# An antibody Fv against a Rhizobium deaminating enzyme

The surface this binder covers is a patch of strands and loops, where arginines and acidic side chains lie near threonines, glycines and aromatic rings. It belongs to a glycine/D-amino acid oxidase-like deaminating enzyme from Rhizobium, and the sequence may be just one domain. All structures and binding effects here are computed, and none has been tested in the lab.

Target: MALHLWTKPVTVEARATGGRIRIPSPDRALEYMMNEWPTLEEGQAYKEAKQAMLDAAEGNIDPESARQAFIAALEEGEVYVFDK

Starting binder: VH: EVQLQESGPSLVKPSQTLSLTCSVTGDSVPRGNWSWIRKFPGNKLEYMGYIHYTGSTYYHPSLKSRISITRDTSKNQYYLQLNSVTTEDTATYYCASEDEMVWGAGTTVTVSS VL: DIVLTQSPATLSVTPGDSVSLSCRASQSIIDVLHWYQQKSHESPRLLIKYTSELASGIPSRFSGSGSGTDFTLSINSVETEDFGMYFCQQDYDRLWTFGGGTKLEIK

The predicted pose of the binder on its target:
């Protein structure tokens, strides 16, 4: 697995505890999206971010572009981002 | 960059209500999460609670019956109200940005007859 | 409540010494542990966030390590400006908790 760490992790609010979850890479972002996403609905930004995380794992997208796609999905899903 | 400044009385009598204001610059109060923390004589820190960006409030259980945190978005301020104070509430009170982990300068409040 | 236990309570050193301060959590907080310095008559200053990330403007003689429940703040070659209180803090849960502090004082 080719891990591409973001220079600036994405830190989000945990729904259960209200505390912080650090998401440092596209692989961890995809894991969060598949296992911890707060809604059942998959909006357009969610679908685009999921593809962007897969593309980043293969080196097919700029890491910062993948990060921004993930943030857009988080905003669509009403997940609070501490550090954009 | 975010900056916070506490203001309010330095002396409050027992049984009264302590009211403090936090003035925020460099960030928007309704978009963030904002807390009150106090430091007792002897250097013990106590997290009192915060107001969430949604407007919900969360308080330390030991203070829940006496504390209220509110905000005024037009003034970019948020407030602490602590009812029925005793001498044990004597402390330095800080407001803080939870998102940036930045604290105000602090204001010392003495509860005394 | 997530309890943070700091040790030692007081650490007396000579400038130039290297020191380590301990913070232990009552349950795993993964890496969501931060360190502050507070000098007399000042507000707390963030030193380290997320166990090991140096905050902006903090000298490189400060470093952090650990994970899960056991965390360490290290100061390489203590300088006179480093004396004061050091606190650990977690926000793995929405309600922060703090350690009891370690006082770093001149021997």
């Amino acid at each position: 697995m080719a891990l591409h760490l973001w220079t600036k992790p994405v830190t989000v609010e945990a729904r259960a505890t209200g505390g912080r979850i650090r998401i440092p890479s596209p692989d961890r972002a995809l894991e969060y999206m598949m296992n911890e996403w707060p809604t059942l609905e998959e909006g357009q930004a969610y679908k685009e971010a999921k593809q962007a995380m897969l593309d980043a794992a293969e080196g097919n997208i700029d890491p910062e572009s993948a990060r921004q796609a993930f943030i857009a999905a988080l905003e669509e899903g009403e997940v609070y981002v501490f550090d954009k | 960059e975010v900056q916070l400044q506490e203001s309010g009385p330095s002396l409050v009598k027992p049984s009264q209500t302590l009211s403090l204001t936090c003035s925020v610059t460099g960030d928007s109060v309704p978009r963030g999460n904002w807390s009150w923390i106090r430091k007792f004589p002897g250097n013990k820190l106590e997290y009192m609670g915060y107001i969430h960006y949604t407007g919900s409030t969360y308080y330390h259980p030991s203070l829940k019956s006496r504390i209220s945190i509110t905000r005024d978005t037009s003034k970019n301020q948020y407030y602490l109200q602590l009812n029925s104070v005793t001498t044990e509430d004597t402390a330095t009170y800080y407001c803080a940005s939870e998102d940036e982990m930045v604290w105000g300068a602090g204001t010392t409040v003495t509860v005394s007859s | 409540d997530i309890v943070l236990t700091q040790s030692p309570a007081t650490l007396s050193v000579t400038p130039g010494d290297s020191v380590s301060l301990s913070c232990r959590a009552s349950q795993s907080i993964i890496d969501v542990l931060h360190w502050y310095q507070q000098k007399s008559h000042e507000s707390p200053r963030l030193l380290i966030k997320y166990t090991s990330e140096l905050a902006s403007g903090i000298p490189s003689r400060f470093s952090g390590s650990g994970s899960g429940t056991d965390f360490t703040l290290s100061i390489n070659s203590v300088e006179t400006e480093d004396f004061g209180m050091y606190f650990c803090q977690q926000d793995y849960d929405r309600l922060w908790t703090f350690g009891g502090g370690t006082k770093l004082e001149i021997k």

H: and L: mark the binder's heavy and light chains, each numbered sequentially, and unprefixed residues are the target's. At the start, the heavy chain meets Glu13 and Tyr80, the light chain meets Thr17, Gly18 and Arg22, and both reach Arg20. Each step modifies the best design so far, called the template.

Step 1. With H:Met101 to Gln and L:Tyr92 to Gln, the binder is predicted to hold the target less firmly. Position H:101, in CDR-H3, only grazes Arg20 with either side chain. In CDR-L3, the hydrogen bond from the backbone of L:92 to Thr17 disappears, perhaps because the ring helped position the loop. A new salt bridge between L:Asp31 and Arg22 does not rescue the variant.

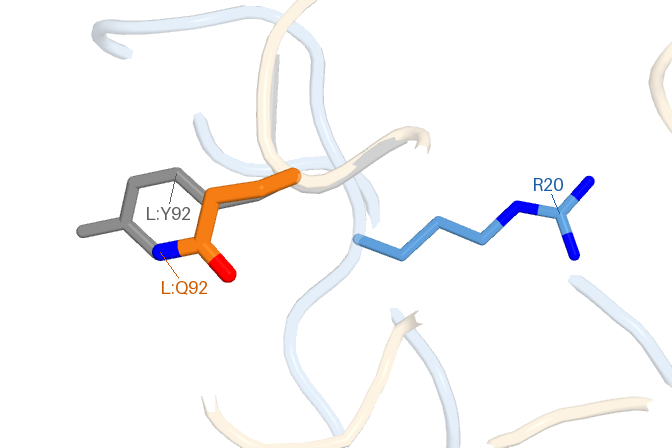
L:Tyr92 to Gln near Arg20, with the old side chain gray, the new one orange and the target blue. Throughout, dashed lines are the polar contacts of just the one model drawn; a bond that most other predictions lack is treated as absent in the text.

Step 2. H:Asp99 to Ser, L:Tyr50 to Phe and L:Asp91 to Ser probably leave the binder attached far less tightly, and no reliable pose is predicted. In the template, H:Asp99 hydrogen-bonds to Tyr80, L:Tyr50 hydrogen-bonds to Arg20, and L:Asp91 forms a salt bridge with that arginine. Removing both carboxylates and the tyrosine hydroxyl plausibly strips away too much polar recognition.

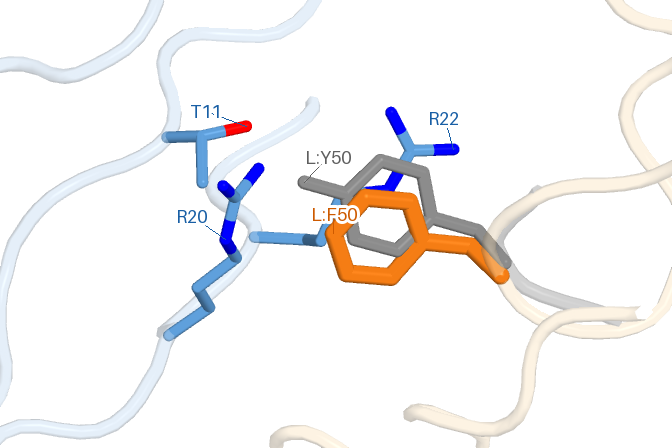
L:Tyr50 to Phe, laid onto the template's pose, with Thr11, Arg20 and Arg22.

Step 3. The variant carrying H:Arg31 to Ser, H:Asp99 to Ser and L:Asp91 to Glu is predicted to associate far less readily than the template. No dependable pose emerges. H:Arg31 had bonded to Tyr80 through its backbone, which serine could also offer. Glutamate keeps the charge at L:91, though its extra length may fit Arg20 poorly. The replacement shared with step 2, at H:Asp99, is a suspect but is never tested alone.

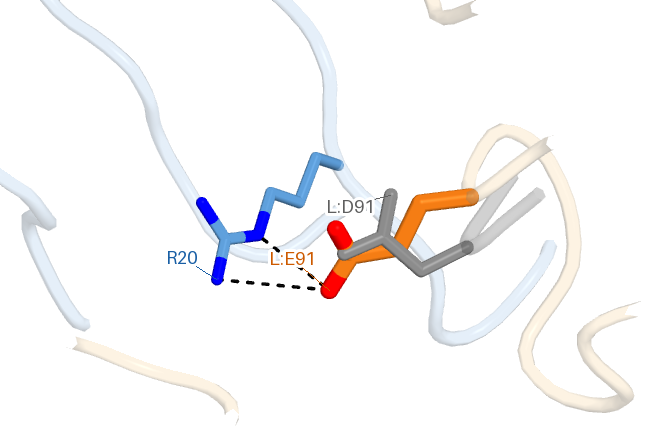
L:Asp91 to Glu beside Arg20.

Step 4. Our calculations indicate that H:Asn33 to Asp with L:Asp31 to Phe strongly disfavors complex formation, leaving the pose uncertain. Both original residues make only marginal contact, H:Asn33 with Tyr80 and Phe82, and L:Asp31 with Arg22. A charge beside the aromatic rings may be costly, as may losing an acid near the arginine.

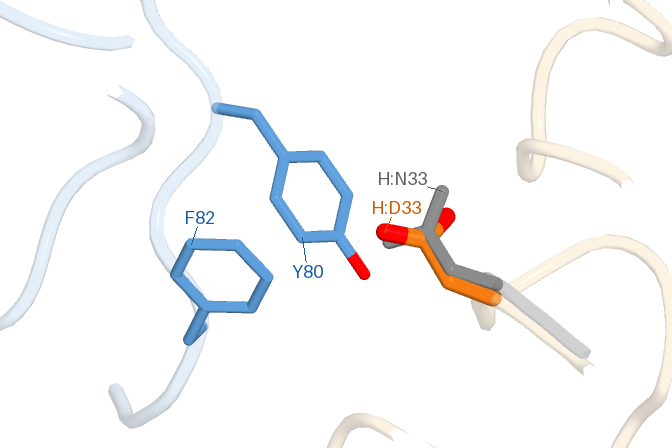
H:Asn33 to Asp, laid onto the template's pose, with Tyr80 and Phe82.

Step 5. What H:His52 to Tyr and L:Val32 to Asp do to predicted binding is weaken it sharply, with no convincing pose. In CDR-H2, H:His52 had rested against Glu13 and hydrogen-bonded to it, a fit the longer tyrosine may not reproduce. L:Val32 had just brushed Arg20. Aspartate there looks complementary, but could repel the nearby L:Asp31 and L:Asp91.

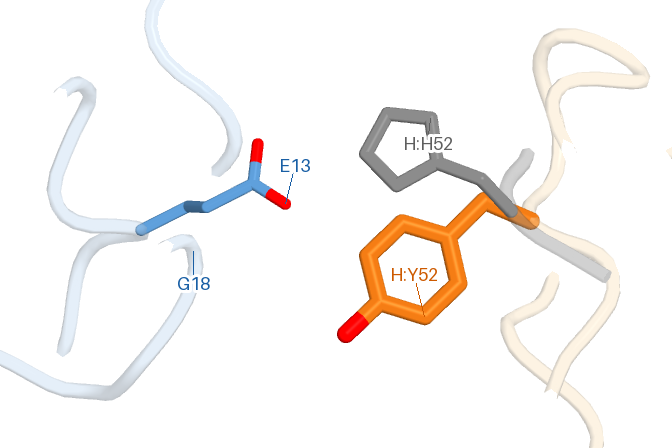
H:His52 to Tyr, laid onto the template's pose, with Glu13 and Gly18.

Step 6. On this prediction, H:Gly32 to Lys and L:Val32 to Ile would make binding stronger. The isoleucine in CDR-L1 reaches further than valine and packs against Arg20 and Arg22, whose long stems can accept a hydrophobic neighbor. The lysine, like the glycine, hardly meets Tyr80, so isoleucine is the likelier contributor. H:Tyr53 gains a hydrogen bond to Glu13, while H:Arg31 loses its bond to Tyr80. This variant becomes the template.

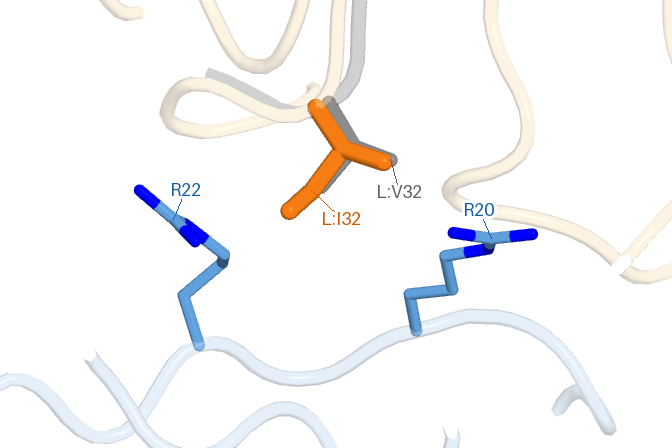
L:Val32 to Ile with Arg20 and Arg22.

Step 7. With H:Pro30 to Asp and H:Glu98 to Asp, the modelled binder holds the target less firmly. Position H:30 has no lasting contact either way, and H:98 keeps its backbone hydrogen bond to Arg20. Elsewhere, H:Tyr53 loses its bond to Glu13 and L:Lys49 gains a salt bridge to Asp83. These contacts do not clearly explain the decline.

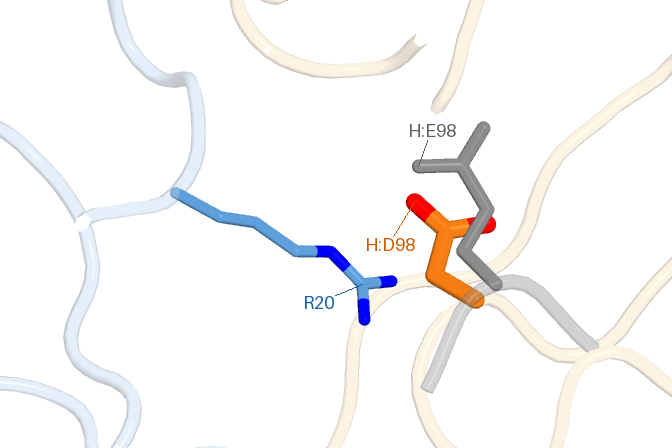
H:Glu98 to Asp beside Arg20.

Step 8. H:Lys32 to Ile, L:Asp31 to Gln and L:Glu53 to Arg are expected to leave the binder attached much less tightly. It adopts a different pose, with L:Gln31 against Leu54 and L:Arg53 paired with Asp27. L:Glu53, in CDR-L2, had formed a salt bridge with Arg22. Reversing its charge while neutralizing L:Asp31 probably makes that arginine an unwelcome neighbor.

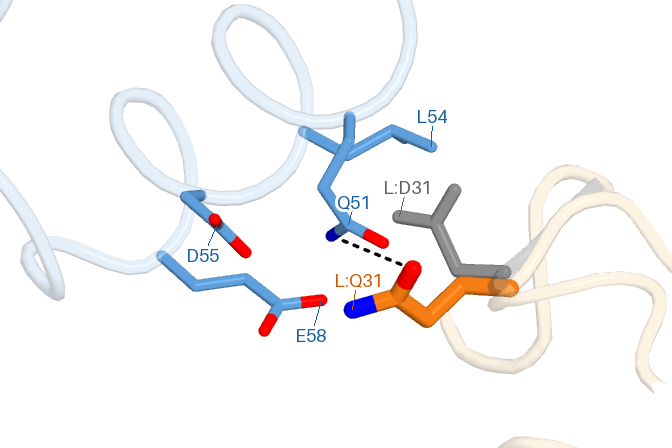
L:Asp31 to Gln, with the old binder laid onto the new pose, near Gln51, Leu54, Asp55 and Glu58.

Step 9. The variant with H:Asn33 to Arg and H:Tyr53 to Phe is predicted to associate about as readily as the template. The arginine reaches well beyond asparagine, forming a salt bridge with Glu13, bonding to the Gly18 backbone and lying against Phe82. Phenylalanine still covers Tyr80 but gives up the contacts with Glu13, and H:Glu100 now sits near the like-charged Asp83. Gains and losses may cancel, and the template stays.

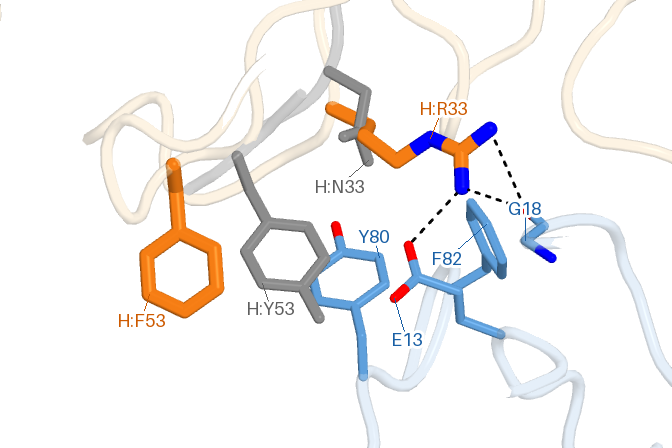
H:Asn33 to Arg and H:Tyr53 to Phe with Glu13, Gly18, Tyr80 and Phe82.

Step 10. Our calculations indicate that H:Tyr53 to Leu with L:Tyr92 to Phe heavily disfavors the complex. Leucine still touches Tyr80 but leaves Glu13, and H:Asp99 stops packing against Tyr80, so a flat ring at H:53 may support this corner better. Phenylalanine at L:92 loses the backbone bond to Thr17, as glutamine did, so a ring alone seems insufficient to keep it.

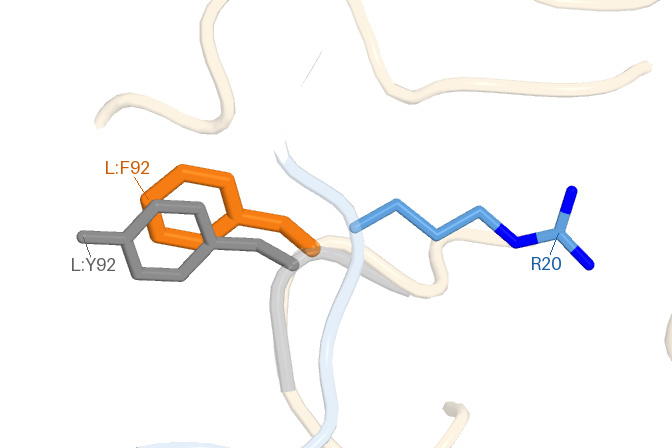
L:Tyr92 to Phe near Arg20.

Step 11. What H:Asn33 to Met, H:Met101 to Tyr and L:Asp93 to Leu do to computed binding is strengthen it. All three turn glancing contacts into close ones. Flexible, nonpolar methionine settles against Tyr80 and Phe82, tyrosine hydrogen-bonds to Arg20, and leucine packs against Thr17. The framework residue L:Lys49 also pairs with Asp83. The gain comes although L:Glu53 approaches Asp83 and the H:Tyr53 bond to Glu13 and L:Tyr92 bond to Thr17 are lost. All three replacements pass into the template.

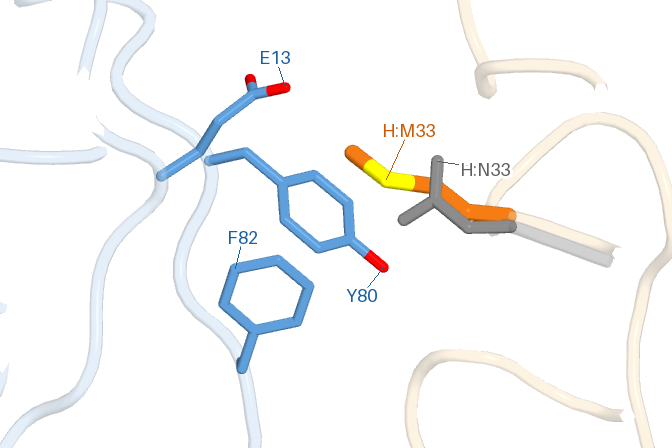
H:Asn33 to Met with Glu13, Tyr80 and Phe82.

Step 12. On this prediction, H:Tyr53 to Gln, L:Glu53 to Asp and L:Arg94 to Leu would make binding much weaker. The pose shifts, although glutamine still meets Tyr80 and aspartate still pairs with Arg22. L:Arg94 had lain along Thr17 and Gly18, bonding backbone to backbone with Thr17, whereas leucine keeps only the Gly18 contact. Loosening that grip may contribute, as may losing the H:53 ring.

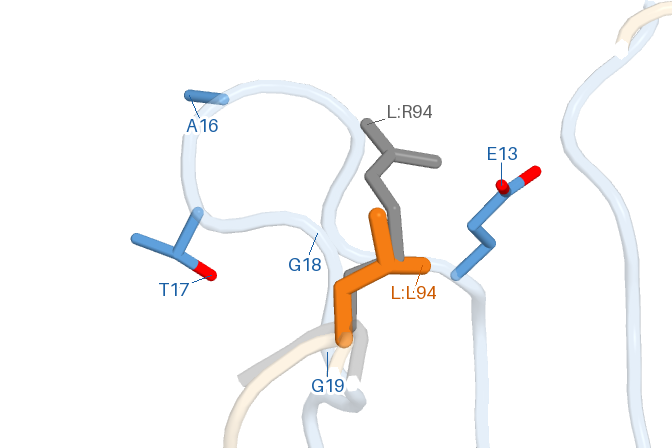
L:Arg94 to Leu with Glu13 and the Ala16 to Gly19 stretch.

Step 13. With H:Met33 to Tyr, L:Lys49 to Thr and L:Tyr92 to Ser, the binder is predicted to hold the target far less firmly. The new tyrosine keeps the packing against Tyr80 and Phe82 and bonds to Glu13, but H:His52 loses its hold on that glutamate, possibly crowded out. Short, neutral threonine cannot maintain the salt bridge to Asp83. Position L:92 remains peripheral.

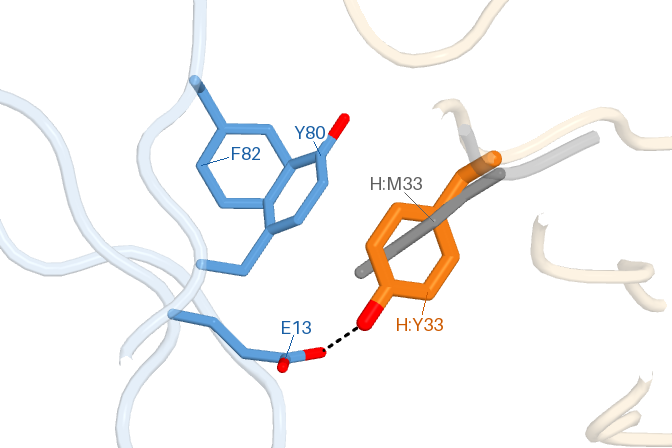
H:Met33 to Tyr with Glu13, Tyr80 and Phe82.

Step 14. H:Lys32 to Ala and L:Leu93 to Asp probably leave predicted binding about as tight. Alanine, like lysine, only skims Tyr80. Aspartate gives up the packing against Thr17, but the backbone bonds from L:Tyr92 to Thr17 and H:Arg31 to Tyr80 return. Neither replaced side chain appears essential, which points to H:Met33 and H:Tyr101 as the likelier sources of the gain in step 11. The template is unchanged.

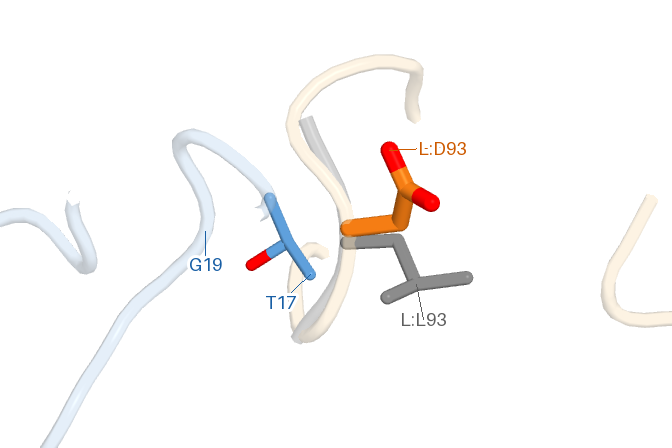
L:Leu93 to Asp with Thr17 and Gly19.

Step 15. The variant combining L:Asp91 to Leu, L:Tyr92 to Arg and L:Leu93 to Met is predicted to associate less readily than the template. Leucine preserves the backbone bond and packing with Arg20 but cannot form the salt bridge, and L:Ile32 also stops packing there. Little changes in the contacts at L:92 and L:93. The weaker grip on Arg20 seems to outweigh new hydrogen bonds from H:Tyr101 and L:Tyr50 to Asp83.

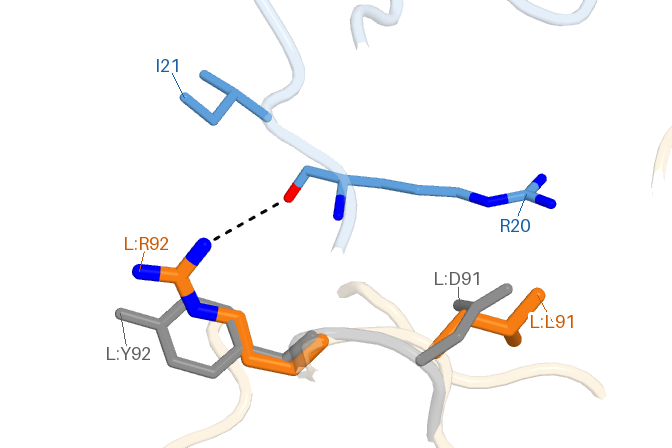
L:Asp91 to Leu and L:Tyr92 to Arg with Arg20 and Ile21.

Step 16. Our calculations indicate that H:Tyr50 to Arg, L:Tyr50 to Glu and L:Tyr92 to Ser strongly disfavor complex formation. The arginine, replacing a marginal contact, pairs with Glu13, and the glutamate pairs with Arg22 and bonds to Thr11. However, the L:Tyr50 bond to Arg20 goes, L:Glu53 loses Arg22, and H:Met33 leaves Phe82. The new charges seem to displace existing contacts, while L:92 stays at the fringe.

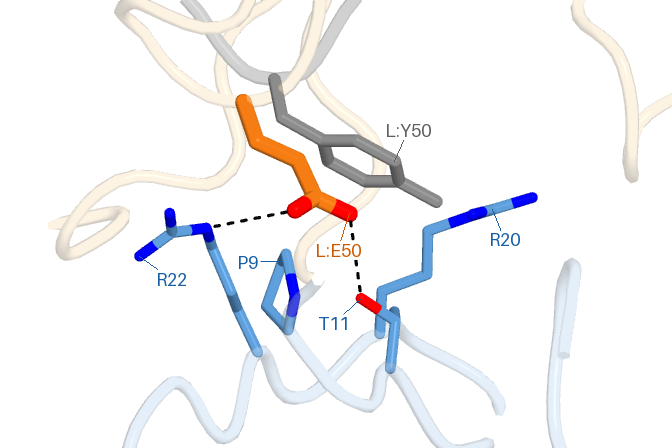
L:Tyr50 to Glu with Pro9, Thr11, Arg20 and Arg22.

The best design overall is the one from step 11. It carries H:Gly32 to Lys, H:Asn33 to Met, H:Met101 to Tyr, L:Val32 to Ile and L:Asp93 to Leu. It is predicted to bind better than the starting design, with moderate confidence in the modelled interface.

Final binder: VH: EVQLQESGPSLVKPSQTLSLTCSVTGDSVPRKMWSWIRKFPGNKLEYMGYIHYTGSTYYHPSLKSRISITRDTSKNQYYLQLNSVTTEDTATYYCASEDEYVWGAGTTVTVSS VL: DIVLTQSPATLSVTPGDSVSLSCRASQSIIDILHWYQQKSHESPRLLIKYTSELASGIPSRFSGSGSGTDFTLSINSVETEDFGMYFCQQDYLRLWTFGGGTKLEIK

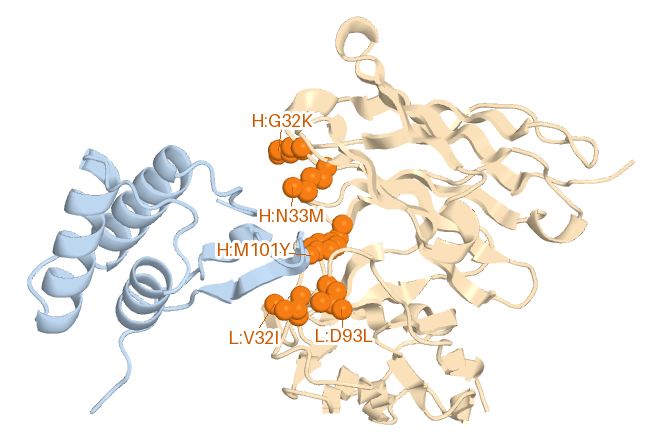
The final complex, with the target pale blue, the binder pale orange and side chains that differ from the start as orange spheres.

So what does this target want? Replacements always came in groups, so preferences at single positions are inferences. Around Arg20 and Arg22, the predictions favor acids at L:31, L:53 and L:91, tyrosines at L:50 and H:101 to hydrogen-bond with Arg20, and isoleucine at L:32 for packing. At Tyr80 and Phe82, they favor methionine at H:33, an aromatic ring at H:53 and aspartate at H:99. H:His52 holds Glu13, L:Lys49 pairs with Asp83, and L:Arg94 lies along Thr17 and Gly18. Positions H:32 and L:93 look more tolerant.

The predictions argue against removing or reversing the acids facing the arginines, and against adding bulk or charge that displaces an existing partner. They also favor keeping L:Tyr92, since every variant that replaces it fares worse, though its contacts do little to explain why.